# Substitutions in a nanobody against a UspA domain-containing protein

Target, a UspA domain-containing protein from Gammaproteobacteria: MFKNVLLAIDLNHKNQHQAAIDAAKQHAEMGSQLYVVSVIPLIETEGFVSSFLPQGYDKALIEKGQNVLREFTQTHLSGVDNIKHLVTHGKVYERIVEMAEQLSIDLIITTANNPVDPKHPNNFGPNVARISRNAGCSVLIIR

Starting nanobody, numbered sequentially along its chain: DVQLVESGGGLVQPGGSLRLSCAASESSIILSVMAWYRQGPGEQRELVAVIFPLGNTLYADSVKGRFTISRDNAKNMVYLLMSNLRPEDTAVYYCNRFRGEPWGQGTQVTVSS

Predicted structure:
């Protein structure tokens, strides 16, 4: 039995997560504590874009993301009590692995991205591959 | 896969105005940095305007004061209001996530002299 379950959600692609949501719901029904997590990827790659943004922008963006995530779970995880919602920004796989360690997560549930290479249509996206390689816990990858 | 569809282009006189629209159909843009680009005849595609998720904006110097980028998160739309148009604004205008791919067909803006 997994005690602490992390469901990773990409809020820009909400419709791609239904099977992962169903799996997380099943674990919650068996008594698991559910953490629903979204990572807002870094916007700038060289830092010059951040120089045009005001102080406190990152905090405000995280607050907006948390509201969006709560609306998402109210719609898709209705009936599941005691969901913990976590939003942060950064490199997606690094933040997921870090949160899994910090929260003593037993299972990460994630959706495989669309194929990035038509010659290898069953290949994982780079974040899913890196999570599965670097996590210290079980990883359920939904295809 | 976000499909971004540009519309609202056309033929306009110098000094005129147009509003371009960008509709996202498959996924939300609410947390995305969105941008308008343009490509004139024989030119490279250039950045015109950027709008951040919380409403902050950036403009190319050539359009500053004349163009306004905006977003409507409820409609999943991005707009470019172009005022005081000049012949050099003639281009195909594209909407995309900032540094995103792939590109749509764009919408043609022609400012006749």
């Amino acid at each position: 039995m997994f005690k602490n379950v992390l469901l990773a959600i990409d809020l820009n692609h909400k419709n791609q997560h239904q099977a992962a949501i169903d799996a997380a719901k099943q674990h919650a029904e068996m008594g698991s504590q559910l953490y629903v997590v979204s990572v807002i990827p870094l916007i700038e790659t060289e830092g010059f874009v951040s120089s045009f943004l005001p102080q406190g922008y990152d905090k405000a963006l995280i607050e907006k993301g948390q509201n969006v995530l709560r609306e998402f779970t109210q719609t898709h995880l209705s009936g599941v009590d005691n969901i913990k919602h976590l939003v942060t920004h950064g490199k997606v796989y690094e933040r997921i692995v870090e949160m899994a360690e910090q929260l003593s997560i037993d299972l990460i549930i994630t959706t495989a991205n669309n194929p990035v290479d038509p010659k290898h249509p069953n290949n994982f996206g780079p974040n899913v591959a890196r999570i599965s390689r670097n996590a210290g816990c079980s990883v359920l990858i939904i295809r | 896969d976000v499909q971004l569809v540009e519309s609202g282009g056309g033929l306009v006189q110098p000094g005129g105005s147009l509003r371009l629209s960008c509709a996202a159909s498959e996924s939300s843009i609410i947390l995305s940095v969105m941008a308008w680009y343009r490509q004139g005849p024989g030119e490279q595609r250039e950045l015109v305007a950027v709008i951040f998720p919380l409403g902050n904006t950036l403009y190319a110097d050539s359009v500053k004061g004349r163009f306004t980028i905006s977003r409507d998160n409820a409609k999943n739309m991005v707009y470019l209001l172009m005022s005081n148009l000049r012949p050099e604004d003639t281009a195909v205008y594209y909407c995309n996530r900032f540094r995103g791919e792939p590109w749509g067909q764009g919408t043609q803006v022609t400012v006749s002299s």

All structures and binding changes here are computed, not measured in the laboratory.

## I30S and L54Y

Binder Ile30, in CDR1, rests on target Lys64, while binder Leu54, in CDR2, covers the target's helical Tyr57, Ala60 and Lys64. With I30S and L54Y in place, the binder is predicted to fall far below the incumbent, the best design so far. No reliable pose emerges. Serine offers less nonpolar surface and tyrosine may crowd the helix, but their effects cannot be separated.

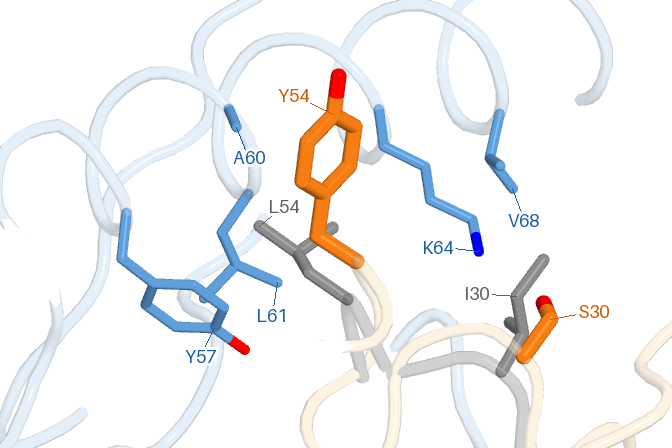
L54Y and I30S near target Tyr57, Ala60 and Lys64, with old side chains gray, new ones orange and target residues blue. Here and below, any dashes link polar atoms that lie close in one sampled model; the text follows the consensus of the predictions, so the two can differ.

## S27A, L31W, F52Q and L58I

In the binder's CDR1, Ser27 hydrogen-bonds to the backbone of target Asn12, and Leu31 meets target Leu11, Lys64 and Gly65. In CDR2, Phe52 lies against target Val49 and Leu53, and Leu58 against target Phe52. The predicted effect of these substitutions is weaker binding. The mutant's placement is uncertain, and a lost hydroxyl, added bulk, added polarity or altered branching could each contribute.

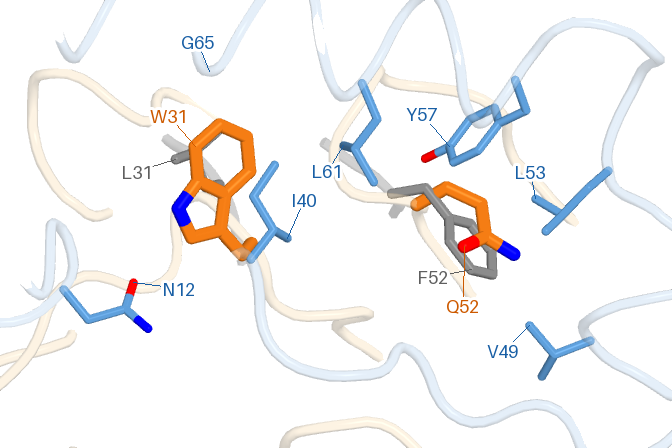
L31W and F52Q near target Asn12, Ile40, Val49 and Leu53.

## S32W and L58V

Binder Ser32, in CDR1, grazes target Asn12, and binder Leu58 leans on target Phe52. The model says S32W with L58V weakens the interface. It finds no convincing pose; tryptophan may be too large, or valine too short.

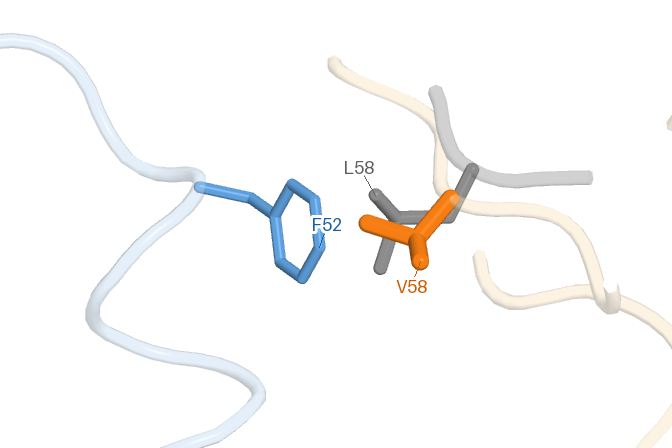
L58V beside target Phe52.

## P53L and L58T

Binder Pro53, in CDR2, touches target Leu61 and bonds through its backbone to target Lys64; binder Leu58 contacts target Phe52. Applied together, P53L and L58T are predicted to be highly detrimental. No dependable complex results. Leucine may overfill its site, while threonine offers an aromatic ring little nonpolar surface.

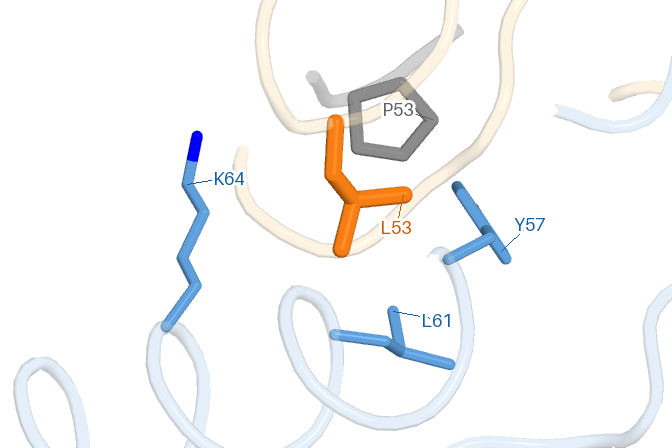
P53L near target Tyr57, Leu61 and Lys64.

## S27L and R97Y

Binder Ser27 bonds to the target's Asn12 backbone and touches its His13, while Arg97, in CDR3, only brushes target Asn12. With S27L and R97Y, the binder appears in prediction to match the incumbent, which stays. Leu27 keeps the His13 contact without the hydrogen bond, and Tyr97 finds no lasting partner. Neither original side chain seems essential at this stage.

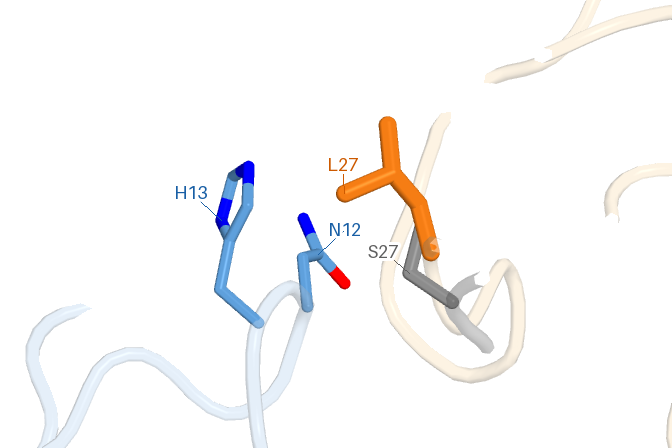
S27L beside target Asn12 and His13.

## S32N

Binder Ser32 sits at the edge of target Asn12. The computed effect of S32N alone is that binding gets weaker. The pose becomes uncertain. Since asparagine is also polar, this position may simply need a small side chain.

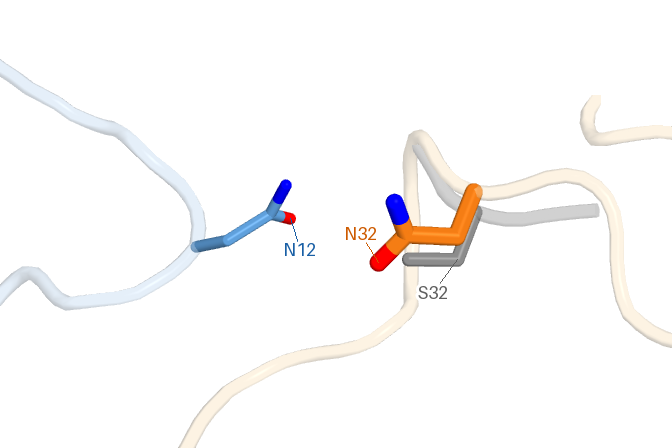
S32N beside target Asn12.

## L54V and R99Y

Binder Leu54 lies across target Tyr57, Ala60 and Lys64, and Arg99, in CDR3, forms a salt bridge with target Glu46. The model says L54V with R99Y greatly weakens the interface. No trustworthy pose remains to show whether the shorter side chain or the lost charge matters more.

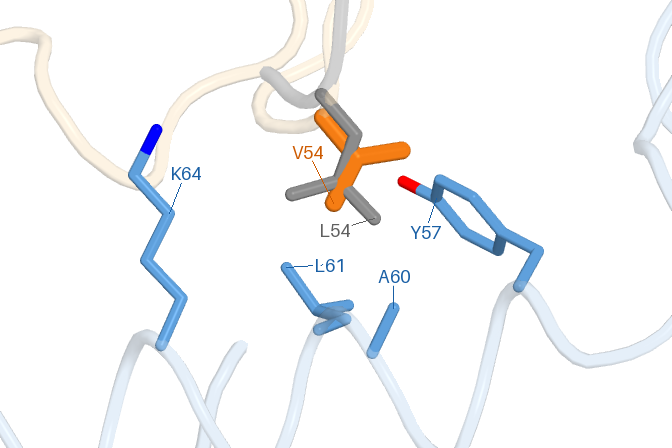
L54V near target Tyr57, Ala60, Leu61 and Lys64.

## I30V, N56P, R99N and G100E

Binder Ile30 contacts target Lys64, Asn56 in CDR2 contacts target Leu53, and Arg99 pairs with target Glu46. Gly100, in CDR3, has no regular partner. Applied to this binder, the set is predicted to be beneficial, and the mutant becomes the incumbent.

Pro56 nestles against target Phe52, Leu53 and Tyr57, a nonpolar patch that plausibly suits its ring. Val30 and Asn99 touch the target only lightly, and Glu100 makes no consistent contact. Binder Pro53 switches its backbone bond from target Lys64 to Tyr57, and binder Glu26 gains one to target Asn15. No substitution can be credited alone, but the Arg99 salt bridge appears dispensable.

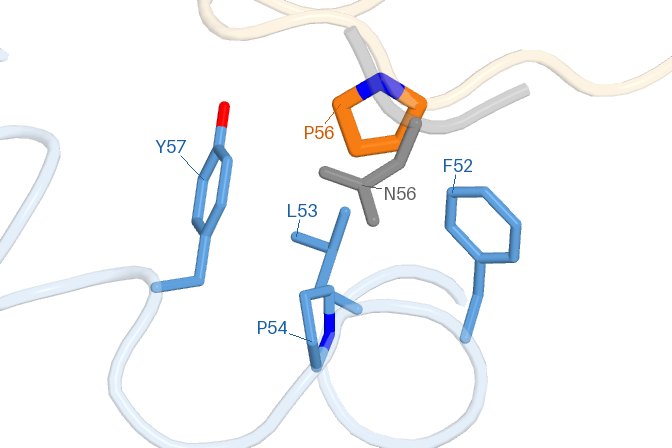
N56P near target Phe52, Leu53, Pro54 and Tyr57.

## S28D

Binder Ser28, in CDR1, skims target Leu11, Asn12 and Lys14. With S28D in place, the binder is expected to outbind the incumbent, and replaces it. Asp28 forms a salt bridge with Lys14, and this charge pairing probably anchors the loop. Binder Leu31 also reaches target Val68, while binder Ser32 and Glu100 gain hydrogen bonds to target Asn12 and His13, respectively.

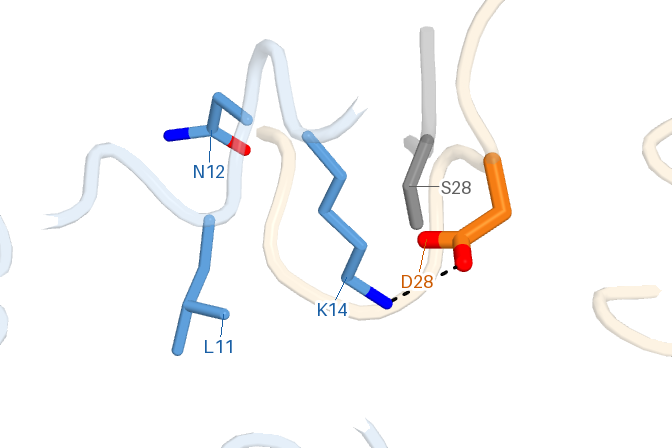
S28D near target Leu11, Asn12 and Lys14.

## S27I and F52W

Binder Ser27 now hydrogen-bonds to target Asn15 and the Lys14 backbone; binder Phe52 meets target Val49 and Leu53. The predicted effect of S27I with F52W is weaker binding, so both are dropped. Ile27 cannot make those side-chain bonds, and Trp52 retains only Leu53. Despite some new CDR1 contacts, those just gained by binder Leu31, Ser32 and Glu100 disappear, suggesting a shifted fit.

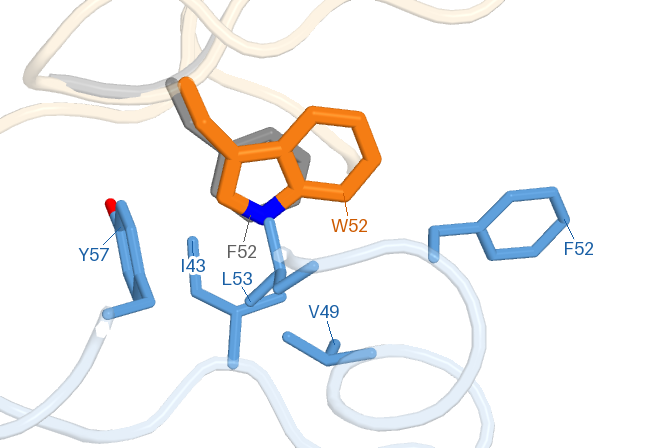
F52W near target Ile43, Val49, Phe52 and Leu53.

## S32H, F52I, L54Y and T57I

Binder Ser32 bonds to target Asn12, and binder Phe52 touches target Val49 and Leu53. Binder Leu54 spans the target helix from Tyr57 to Lys64, while Thr57, also in CDR2, grazes target Phe52. The model says these substitutions severely weaken the interface, and it cannot place the mutant reliably. Crowding at binder positions 32 and 54 would fit earlier mutants, though neither is isolated here.

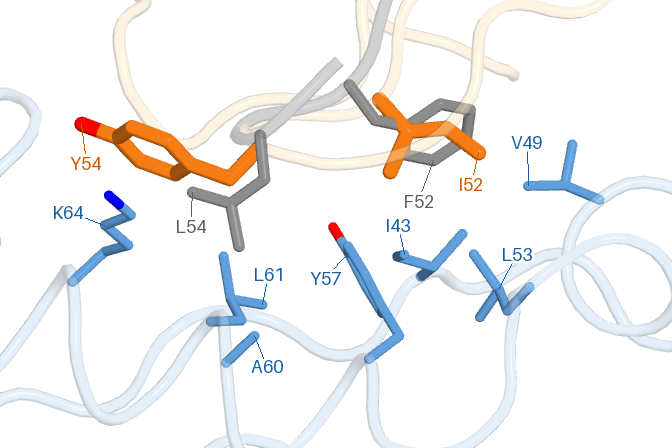
F52I and L54Y near target Val49, Leu53, Tyr57 and Lys64.

## L31I and P53T

Binder Leu31 contacts target Leu11, Lys64, Gly65 and Val68. Binder Pro53 touches target Leu61 and bonds through its backbone to target Tyr57. Applied together, L31I and P53T are predicted to be beneficial, and both are kept.

Ile31 holds Leu11 and Lys64 but trades Gly65 and Val68 for Asn12 and the strand residue Ile40. Thr53 preserves proline's contacts and adds Lys64. Binder Ser27, Leu54 and Arg97 gain hydrogen bonds to target Asn15, Tyr57 and Asn12, respectively, although Ser32 loses its backbone bond. The loops may be seating more closely.

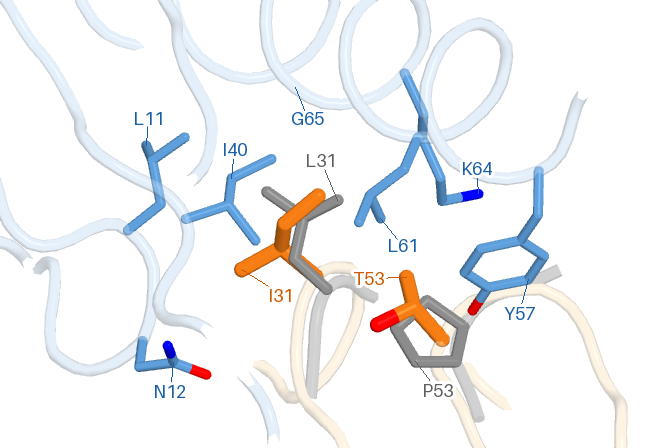
L31I and P53T near target Leu11, Ile40, Tyr57 and Leu61.

## F52M and F98I

Binder Phe52 now rests on target Ile43, Phe52 and Leu53, and Phe98, in CDR3, on target Ile43 and Thr45. With F52M and F98I, the binder is predicted to outbind the incumbent, and succeeds it. Met52 contacts Ile43, Val49 and Leu53; Ile98 keeps both its partners; and binder Asn99 gains a bond to the target's Glu44 backbone. Flexible, nonpolar methionine may fit this patch better than rigid, branched or polar alternatives, though Ile98 could share the credit.

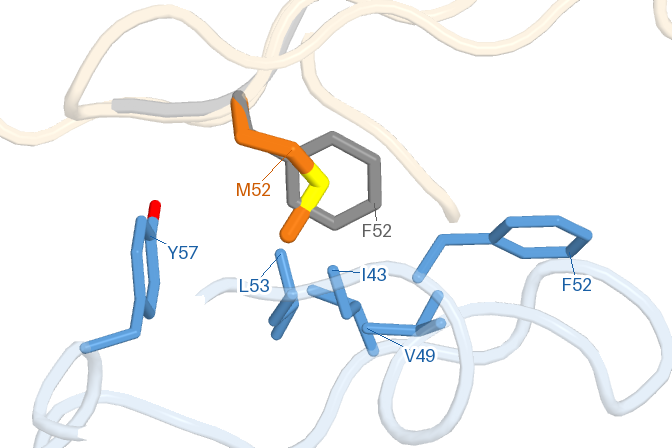
F52M near target Ile43, Val49, Phe52 and Leu53.

## I98V

Binder Ile98 touches the target loop at Ile43 and Thr45. The expected effect of I98V is that binding gets neither stronger nor weaker, so isoleucine stays. Val98 keeps only Ile43, suggesting that the Thr45 contact adds little.

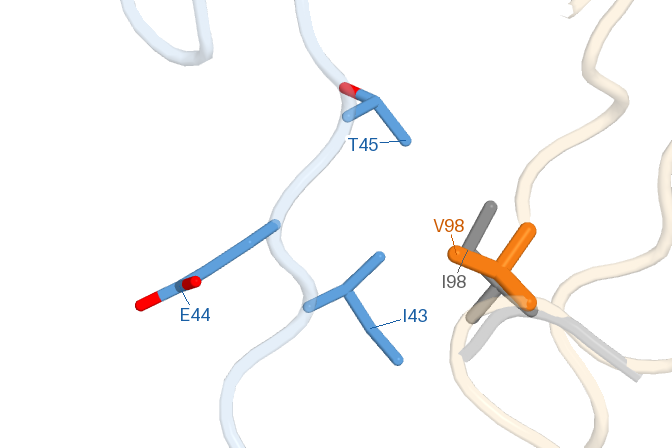
I98V near target Ile43, Glu44 and Thr45.

## D28Y and R97V

Binder Asp28 pairs with target Lys14, while binder Arg97 lies against target Asn12 and His13 and bonds to the Asn12 backbone. The model says D28Y with R97V sharply weakens the interface. No credible pose survives. Losing the salt bridge probably hurts, and Arg97 may matter more now than when tyrosine could replace it.

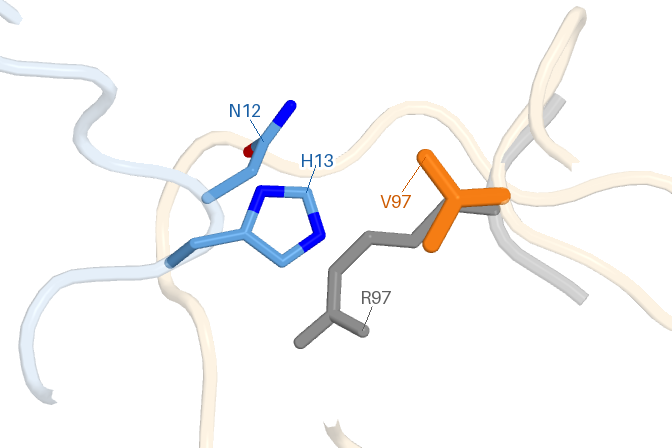
R97V beside target Asn12 and His13.

## D28V, T53P, P56H and E101T

Binder Asp28 engages target Lys14, Thr53 meets target Tyr57 and Leu61, and Pro56 contacts target Leu53 and Tyr57. Glu101, in CDR3, has no stable partner. Applied to this binder, the set is predicted to be very detrimental. The pose is unresolved, but the mutant undoes several features of earlier gains, including the salt bridge.

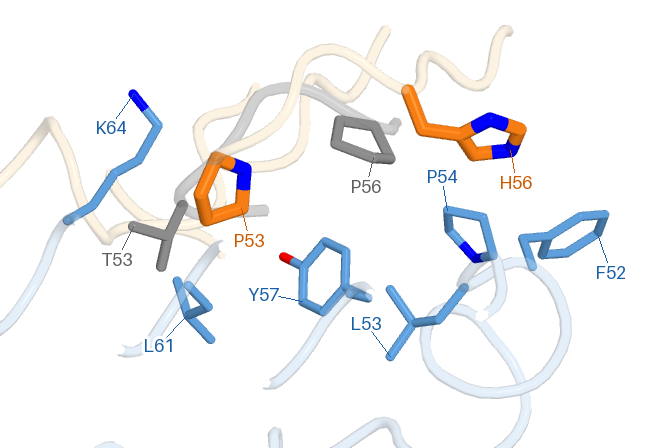
P56H and T53P near target Leu53, Tyr57 and Leu61.

## S27L and I31A

Binder Ser27 touches target His13 and hydrogen-bonds to target Lys14 and Asn15. Binder Ile31 sits among target Leu11, Asn12, Ile40 and Lys64. With S27L and I31A, the binder is expected to underperform the incumbent badly, and it has no secure pose. Alanine probably leaves a cavity. S27L was tolerated earlier, but the serine has since acquired more bonds to lose.

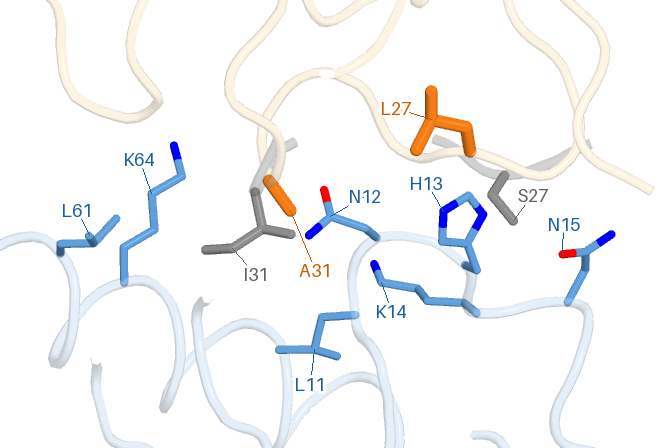
I31A and S27L laid onto the earlier design's pose, near target Leu11, Asn12, Lys14 and Asn15.

## V30S and I98P

Binder Val30 brushes target Lys64 and Val68, and binder Ile98 contacts target Ile43 and Thr45. The predicted effect of V30S with I98P is much weaker binding. Ser30 still grazes Lys64 and Pro98 keeps Ile43, but binder Ser27 loses its His13 contact and its bonds to the target's Lys14 and Asn15 backbone. Valine at 98 also gave up Thr45, without penalty, so a change in loop shape is the likelier explanation.

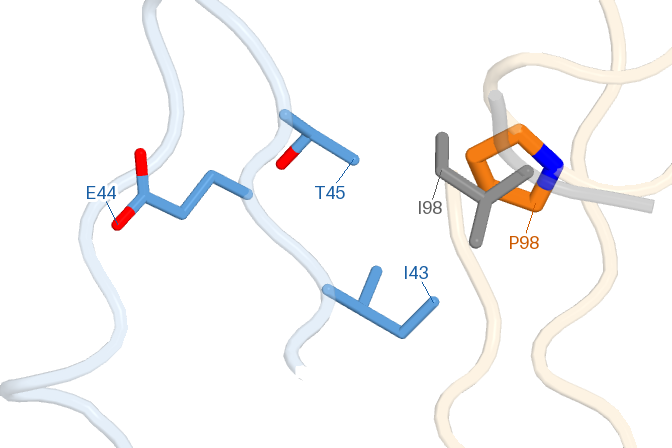
I98P near target Ile43, Glu44 and Thr45.

## The resulting design

The best design carries S28D, I30V, L31I, F52M, P53T, N56P, F98I, R99N and G100E. It is predicted to bind far better than the starting nanobody, with a confidently modelled interface.

Final sequence: DVQLVESGGGLVQPGGSLRLSCAASESDIVISVMAWYRQGPGEQRELVAVIMTLGPTLYADSVKGRFTISRDNAKNMVYLLMSNLRPEDTAVYYCNRINEEPWGQGTQVTVSS

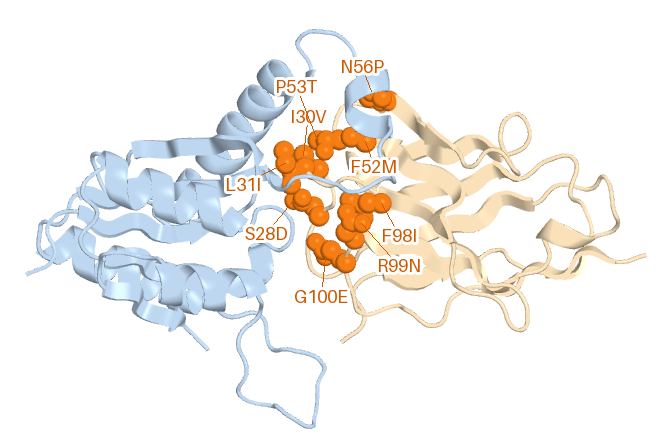
The final complex, with the target pale blue, the binder pale orange and side chains that differ from the start as orange spheres.

## What this target wants

Along target Asn12 to Asn15, the predictions favor polar partners. The clearest is binder Asp28 opposite target Lys14, a gain isolated by a single substitution. Binder Glu26, Ser27, Ser32, Arg97 and Glu100 supply the surrounding hydrogen bonds.

Elsewhere they favor mostly nonpolar side chains of moderate size: binder Ile31 against target Leu11 and Ile40, Met52 against target Ile43, Val49 and Leu53, and isoleucine or valine at 98 against target Ile43. Binder Thr53, Leu54 and Pro56 meet the target around Tyr57, and Leu58 covers target Phe48, Val49 and Phe52.

The predictions argue against enlarging binder Ser32. With less certainty, because the substitutions came in groups, they also disfavor removing the charge at 28, replacing Leu54 or Leu58, and using serine at 30, alanine or tryptophan at 31, or proline at 98. Once Ser27 and Arg97 are engaged in the hydrogen-bond network, the predictions favor leaving them in place.